Mutations in a nanobody against a phage tail assembly protein

The starting design is a 125-residue nanobody, modelled with all three CDR loops against a largely helical surface of a phage tail assembly protein from Pseudomonadota. All structures and changes in binding described here are predictions, not measurements.

Target: MNQTHSQQIIAGHITVQLRQATTFNGVLRDSLTLRAPLVRDIRNAQRLTSDETEREMQLFASLAEVSVAELEGMAWRDYRRLQEAYFRLAADDDTGAGPTAPIAATAG

Starting design: QVQLVESGGGSVQAGGSLRLSCAASGYTLRIYAVGWFRQAPGKEREGVAALYRLFGSTYYADSVKGRFTVSLDNAKNTVYLQMNSLKPEDTALYYCAAKEFASNGALDESGYDYWGQGTQVTVSA

The predicted pose of the binder on its target:
Amino acid sequence: MNQTHSQQIIAGHITVQLRQATTFNGVLRDSLTLRAPLVRDIRNAQRLTSDETEREMQLFASLAEVSVAELEGMAWRDYRRLQEAYFRLAADDDTGAGPTAPIAATAG
Amino acid sequence: QVQLVESGGGSVQAGGSLRLSCAASGYTLRIYAVGWFRQAPGKEREGVAALYRLFGSTYYADSVKGRFTVSLDNAKNTVYLQMNSLKPEDTALYYCAAKEFASNGALDESGYDYWGQGTQVTVSA
């Protein structure tokens, strides 16, 4: 059953339709696809920098197989849709809602 | 839009504990960080603690490290501030705030887009 937002998870991936086509890997695209993060992806992003924004962009770049510079070229509204898509992709399976940050327990 | 409602404030003797709650509603998928701020009479509002959702990172003001803990209950869309070993200097109006973009200003109020109305915490000697 199709959803009204066109952001369905298919085989562990989520595809975001871009309202403003953007160049990735030399190709102008109207969509961007994220794969589900592995624990390794989360840890790699955390190790690269302590800057939360840079961590996020490094993670998304890895999951979409694009560069951070290319993500910086996205329209802001498309980037926000990418952020929302990530939370759906990484959500706890039973509820389908809320964040899935794997290290929240170390904050206590 | 996002709405934030604080609760759990009250009066307590020094050394006591309180847990503040911040219930979020609306477009919560766009909340990337929740912060707790406080303002004592005659002072500027200051950041106390923050939690970023994507990596679960937490940040604390030096004055509360080791005494306060911020945590998230995903199922309830609620962020908590557990305040232990309270001191009279912790007396303040405590605000919950949220931001839509993950940035380095975890305790910088200028980066926060949505604010609750505040809950009073009073710590008597």
């Amino acid at each position: 059953m199709n959803q009204t937002h066109s952001q369905q998870i298919i085989a562990g991936h989520i595809t975001v339709q871009l309202r403003q086509a953007t160049t990735f890997n030399g190709v102008l695209r109207d969509s961007l696809t994220l794969r589900a993060p592995l624990v390794r992806d989360i840890r790699n992003a955390q190790r690269l920098t302590s800057d939360e924004t840079e961590r996020e962009m490094q993670l998304f770049a890895s999951l979409a197989e694009v560069s951070v510079a290319e993500l910086e070229g996205m329209a802001w509204r498309d980037y926000r849709r990418l952020q929302e898509a990530y939370f759906r992709l990484a959500a706890d399976d039973d509820t389908g809602a809320g964040p899935t940050a794997p290290i929240a327990a170390t904050a206590g | 839009q996002v709405q934030l409602v604080e609760s759990g404030g009250g009066s307590v003797q020094a050394g006591g504990s309180l847990r503040l709650s911040c219930a979020a509603s609306g477009y919560t998928l766009r909340i990337y960080a929740v912060g707790w701020f406080r303002q004592a009479p005659g002072k500027e509002r200051e950041g106390v603690a923050a939690l970023y959702r994507l990596f679960g990172s937490t940040y604390y003001a030096d004055s509360v490290k080791g005494r306060f803990t911020v945590s998230l209950d995903n199922a309830k869309n609620t962020v908590y501030l557990q305040m232990n070993s309270l001191k009279p200097e912790d007396t303040a109006l405590y605000y919950c705030a949220a931001k839509e973009f993950a940035s380095n200003g975890a305790l910088d109020e200028s980066g926060y887009d949505y604010w609750g109305q505040g809950t009073q915490v009073t710590v008597s000697a």

Numbering is sequential along each chain, not by an antibody scheme. In CDR2, binder L54 and F55 lie against a mostly hydrophobic patch that includes target I42, L59, F60 and Y86, while binder S57 and Y59 hydrogen-bond to target E52. CDR1 meets target Q83, E84, F87 and R88, and CDR3 reaches target D51 to T53, W76 and R80. Each design is made from the parent sequence, the best so far.

1. Y32R replaces a CDR1 tyrosine that rests on target Q83 and F87. The mutation is predicted to be tolerated, with no clear gain, and is not kept. The arginine retains both contacts and hydrogen-bonds to Q83, and binder A102 gains a backbone-to-backbone bond with target T53. Arginine's long chain may stand in for the ring.

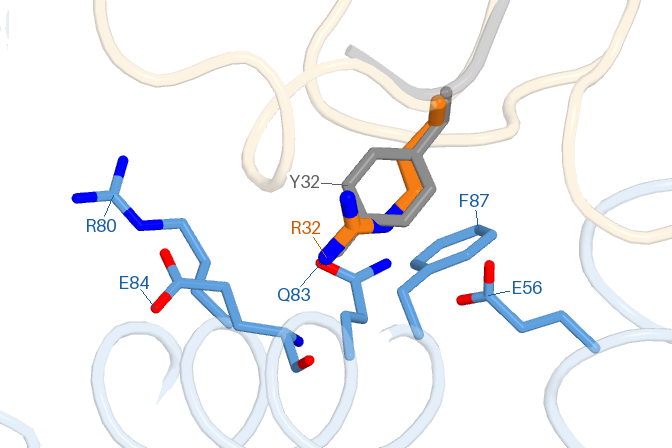
Y32R near target Q83 and F87, with the old side chain gray, the new one orange and target residues blue. Each close-up shows one of several predicted models, with close polar atoms joined by dashes; a bond that most other predictions lack is treated as absent in the text.

2. Y32H/Y52W/T58S/F101N alters all three loops. Binder Y32 touches target Q83 and F87, Y52 touches target E52, F101 touches target T53 and W76, and T58 has no steady partner. The calculation strongly disfavors this design and cannot place it reliably. Lost aromatic packing may contribute, but no single mutation can be blamed.

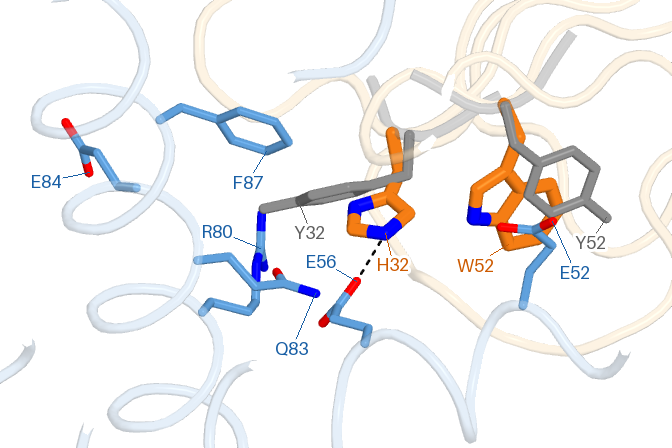
Y32H and Y52W with target E52, Q83 and F87.

3. L29H changes a CDR1 leucine lying against target R88. It is predicted to be damaging. No dependable binding geometry emerges, though a polar ring plausibly suits the aliphatic part of that arginine less well than leucine does.

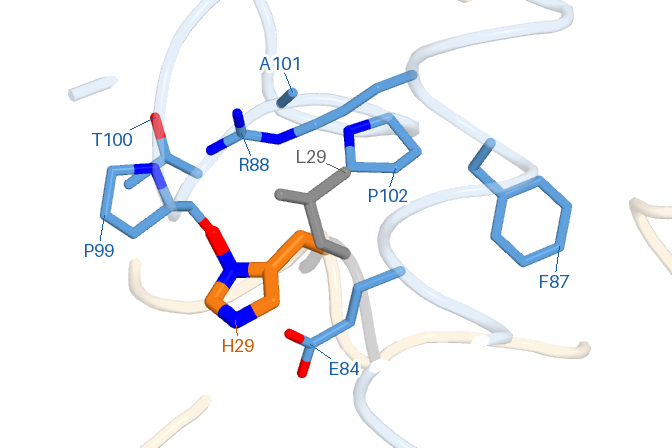
L29H with target E84, F87 and R88.

4. Y32R/S57G/F101Y/S103Y combines the mutation of design 1 with changes to S57, which hydrogen-bonds to target E52 and R55, and to F101 and S103, which both contact target T53. The design is disfavored, and its placement is uncertain. Since Y32R alone is tolerated, the cost probably involves the other mutations, perhaps through loss of the S57 hydroxyl.

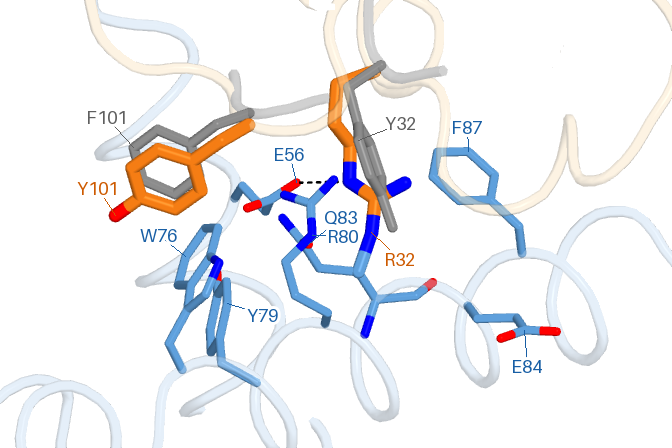
Y32R and F101Y with target W76, R80, Q83 and F87.

5. Y32R/L54I/E100T/S103T again replaces the tyrosine on target Q83 and F87. Binder L54 contacts target E56, L59, F60 and Y86, E100 forms a salt bridge with target R80, and S103 has a backbone hydrogen bond to target T53. The combination is predicted to be advantageous and becomes the parent sequence. R32 now forms a salt bridge with target E56, I54 exchanges target L59 for F87, and both threonines only graze the target. The new charge pair and repacking may outweigh the lost CDR3 bonds, although the contributions are not separated.

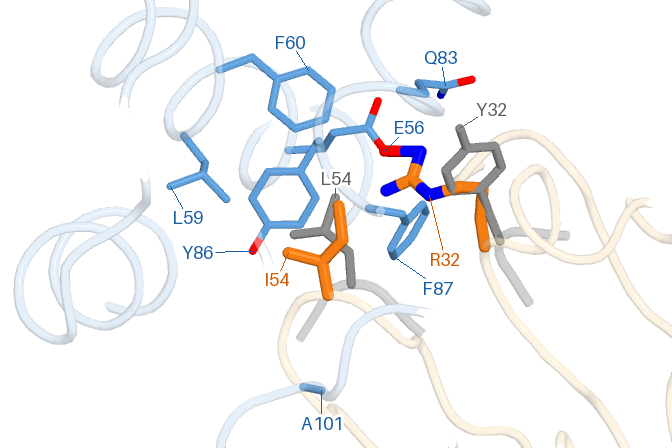
L54I and Y32R with target E56, F60, Y86 and F87.

6. I31N/A33G flanks binder R32 in CDR1, where I31 brushes target F87 and A33 makes no lasting contact. The pair is predicted to be highly damaging, leaving no reliable model of the complex. A polar side chain and a flexible glycine might unsettle the loop.

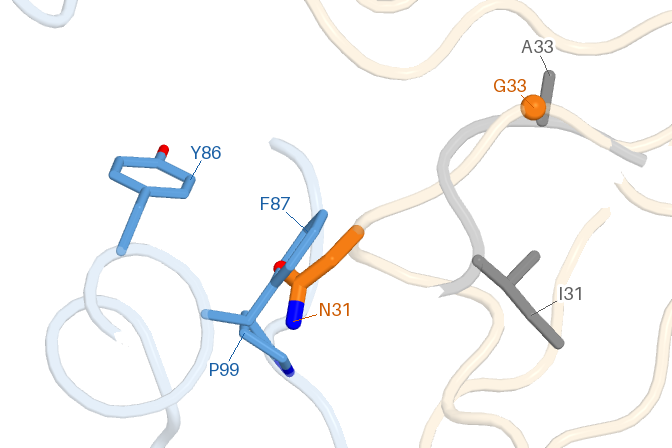
I31N/A33G laid onto the earlier design's pose, with target Y86 and F87.

7. I31N alone replaces the isoleucine at the edge of target F87. The calculation disfavors it and finds no convincing placement. So light a contact hardly explains the loss; the isoleucine may instead support the shape of CDR1.

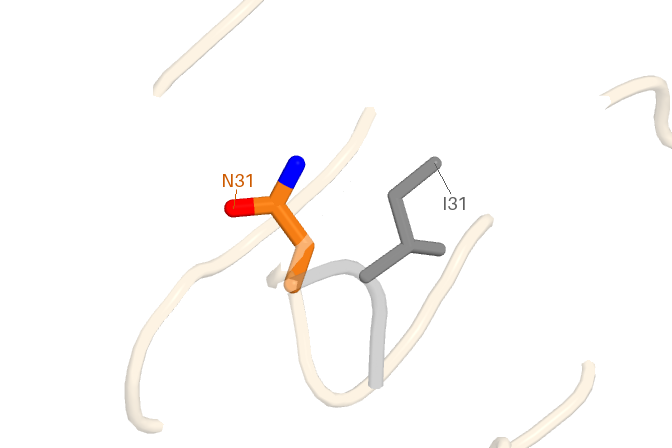
I31N, with no target residue close enough to draw.

8. K99R exchanges a CDR3 lysine that has no steady target contact. The change is tolerated but brings no clear benefit, so the lysine stays. The binder shifts, yet the arginine also finds no partner, which may explain the neutral result.

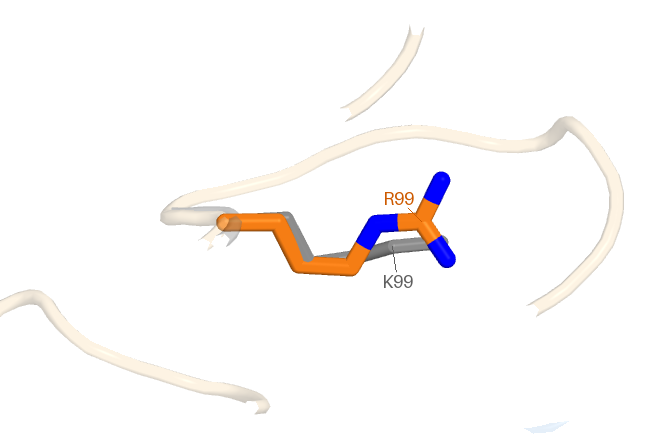
K99R, with no target residue near enough to show.

9. L29F/R32Y/I54L/T103S enlarges the leucine on target F87 and R88 and restores three starting residues. In the parent sequence, R32 pairs with target E56, I54 sits among target E56, F60, Y86 and F87, and T103 skims target T53. The design is predicted to be damaging. The binder moves, the salt bridge disappears, F29 touches only target R88, and L54 lacks the contact with target F60. Any of these losses could matter.

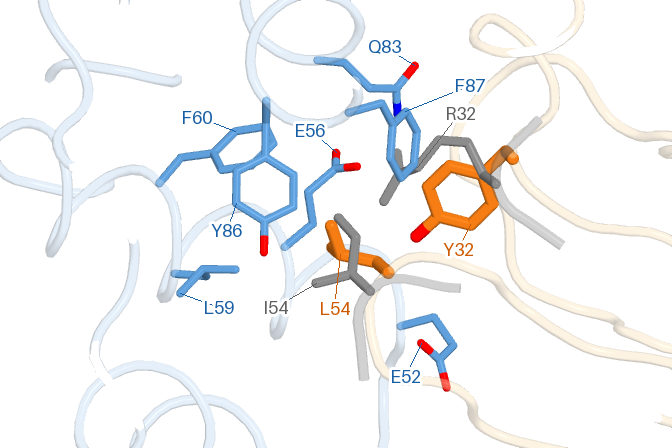
I54L and R32Y with target E56, F60, Y86 and F87.

10. R53K/F55N/S57Y/A102N falls mainly in CDR2. Binder R53 leans on target F87, F55 nestles among target I42, A45, Q46, R55, E56 and L59, and S57 bonds to target E52 and R55; A102 has no steady contact. The calculation strongly disfavors the design. No trustworthy arrangement is found, and replacing the well-packed phenylalanine with a small amide is a likely contributor.

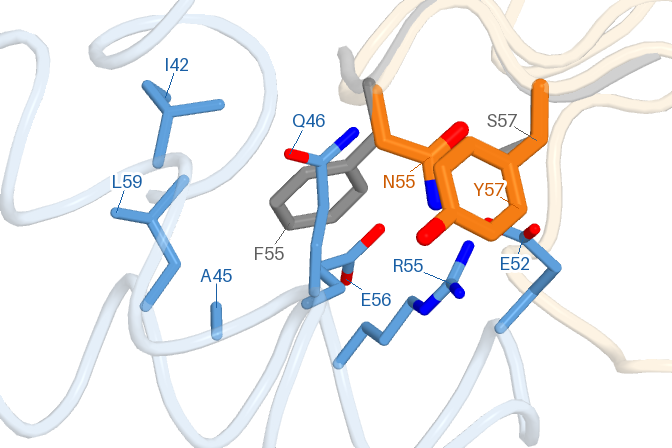
F55N and S57Y laid onto the earlier design's pose, with target I42, E52, R55 and L59.

11. F55R/T103L replaces the same phenylalanine and the threonine that skims target T53. It is predicted to be severely damaging, and the binder cannot be placed with confidence. A charge probably fits poorly beside target I42, L59 and R55, although T103L may share the responsibility.

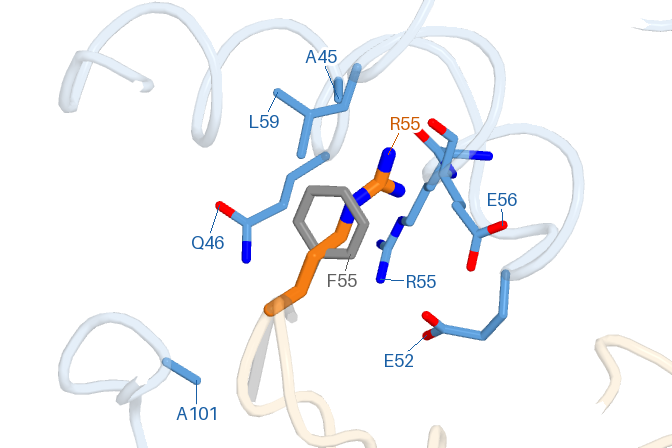
F55R laid onto the earlier design's pose, with target A45, Q46, R55 and L59.

12. T58G removes a CDR2 side chain that just reaches A105 and T106 near the target's C terminus. The mutation is tolerated, and the parent sequence is unchanged. The binder shifts and the glycine makes no steady contact, suggesting that those glancing contacts contribute little.

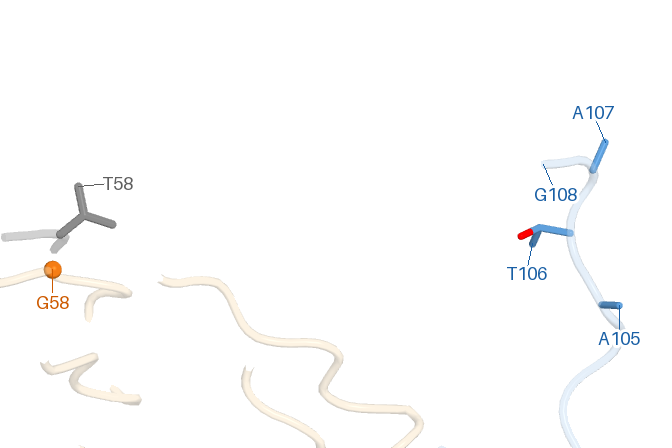
T58G with target A105 to G108.

13. R32Y/I54L reverts the arginine paired with target E56 and the isoleucine against target E56, F60, Y86 and F87. This reversion is disfavored by the calculation. In a shifted complex, Y32 touches only target F87, which L54 no longer reaches. The R32 and I54 pair therefore appears to contribute to the gain in design 5, though its members are not separated here.

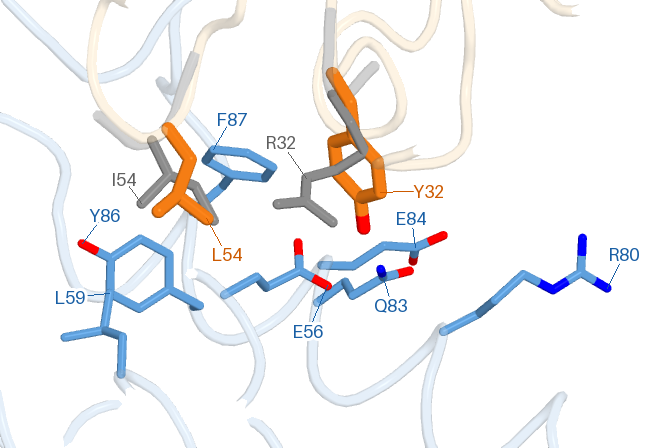
I54L and R32Y with target E56, Q83, Y86 and F87.

14. Y52E/G111L changes a CDR2 tyrosine resting on target E52 and a CDR3 glycine with no steady contact. The calculation favors the pair, and both are carried forward. The binder moves, its new E52 lies near the like charge of target E52, binder S57 loses its hydrogen bonds, and L111 finds no target partner. These contacts do not explain the improvement.

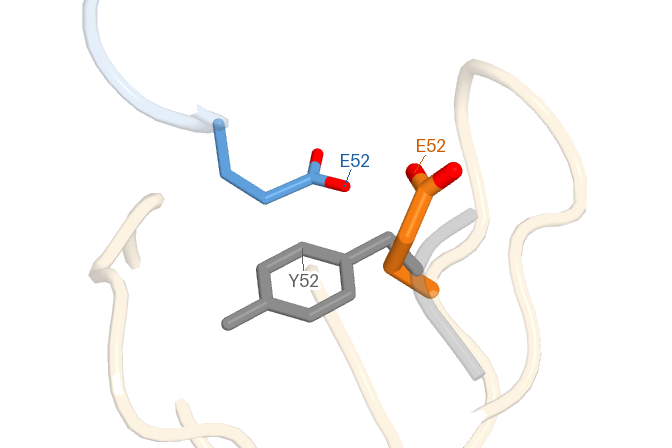
Binder Y52E with target E52.

15. K99R is made in the new parent sequence, where the lysine still lacks a steady partner. It is predicted to be advantageous and is retained. As the binder shifts, R99 forms a salt bridge with target E52, and binder E52 rests against that residue without the close approach of like charges. Binder R30 gains a backbone hydrogen bond to target Q83, which binder R32 also now touches. The contrast with design 8 suggests that the benefit depends on Y52E, G111L or both.

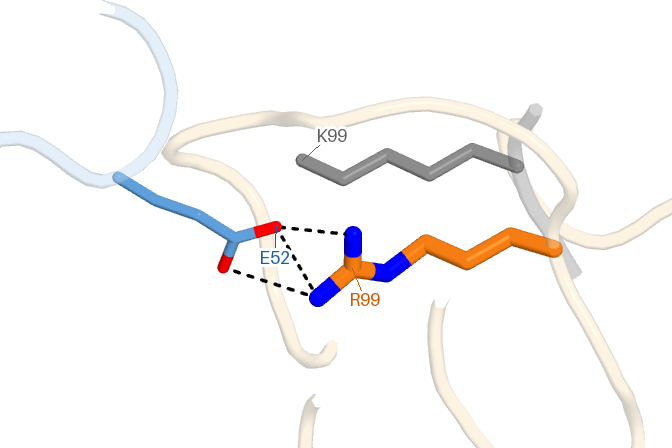
K99R with target E52.

16. I31N/G56L alters the isoleucine that lightly touches target Q83 and F87 and a CDR2 glycine without steady contacts. The design is strongly disfavored and has no reliable placement. Either mutation might distort its loop, since isoleucine can provide internal packing and glycine permits unusual backbone angles.

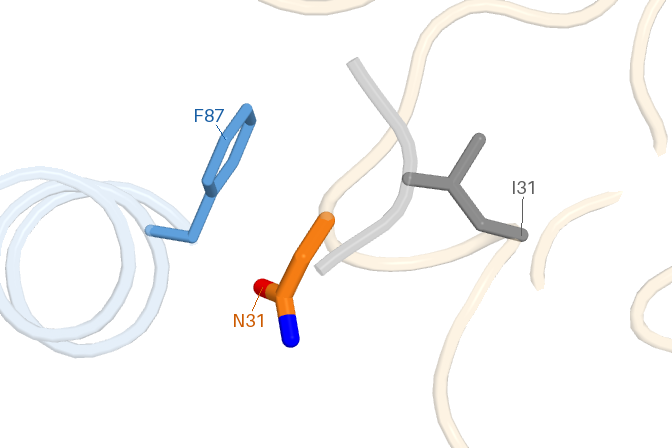
I31N with target F87.

17. I31N alone changes the same residue beside target Q83 and F87. It is predicted to be highly damaging, and the binding geometry is again unresolved. G56L is thus not needed for a large loss, consistent with a structural role for I31.

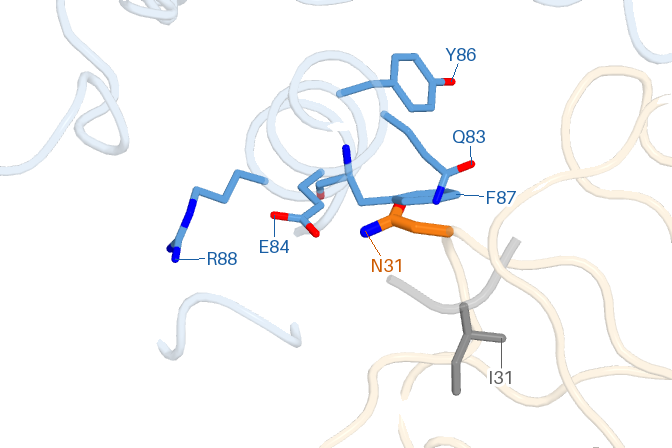
I31N laid onto the earlier design's pose, with target Q83, Y86 and F87.

The best overall is design 15, Y32R/Y52E/L54I/K99R/E100T/S103T/G111L relative to the start. The calculation strongly favors it over the starting design and models its interface with confidence.

Final design: QVQLVESGGGSVQAGGSLRLSCAASGYTLRIRAVGWFRQAPGKEREGVAALERIFGSTYYADSVKGRFTVSLDNAKNTVYLQMNSLKPEDTALYYCAARTFATNGALDESLYDYWGQGTQVTVSA

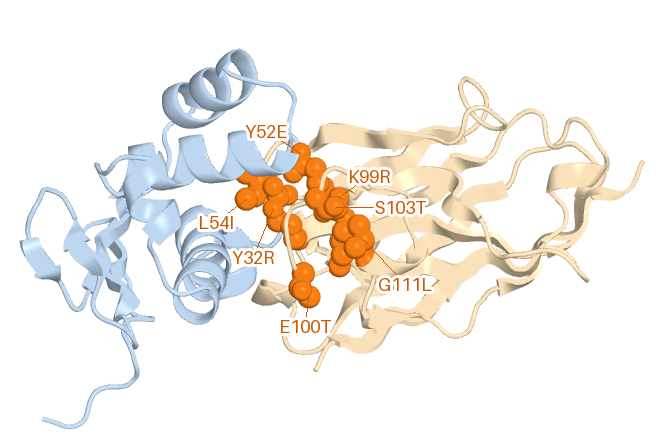
The final complex, with the target pale blue, the binder pale orange and side chains that differ from the start as orange spheres.

Against this target, the predictions favor a hydrophobic CDR2 tip surrounded by charged and polar contacts. Binder position 55 suits an aromatic ring against target I42, A45 and L59, position 54 an isoleucine against target F60, Y86 and F87, and position 29 a leucine against target F87 and R88. Arginines at binder positions 32 and 99 complement the acidic patch of target E52 and E56, although each pays off only alongside other mutations. Hydrogen bonds complete the modelled interface, from binder Y27, S57, Y59, T100 and N104 to target E84, R55, E52, R80 and D51, respectively. The predictions argue against histidine at binder position 29, against asparagine at 31 despite that position's slight contact, and, on the evidence of combined mutations only, against polar or charged residues at 55.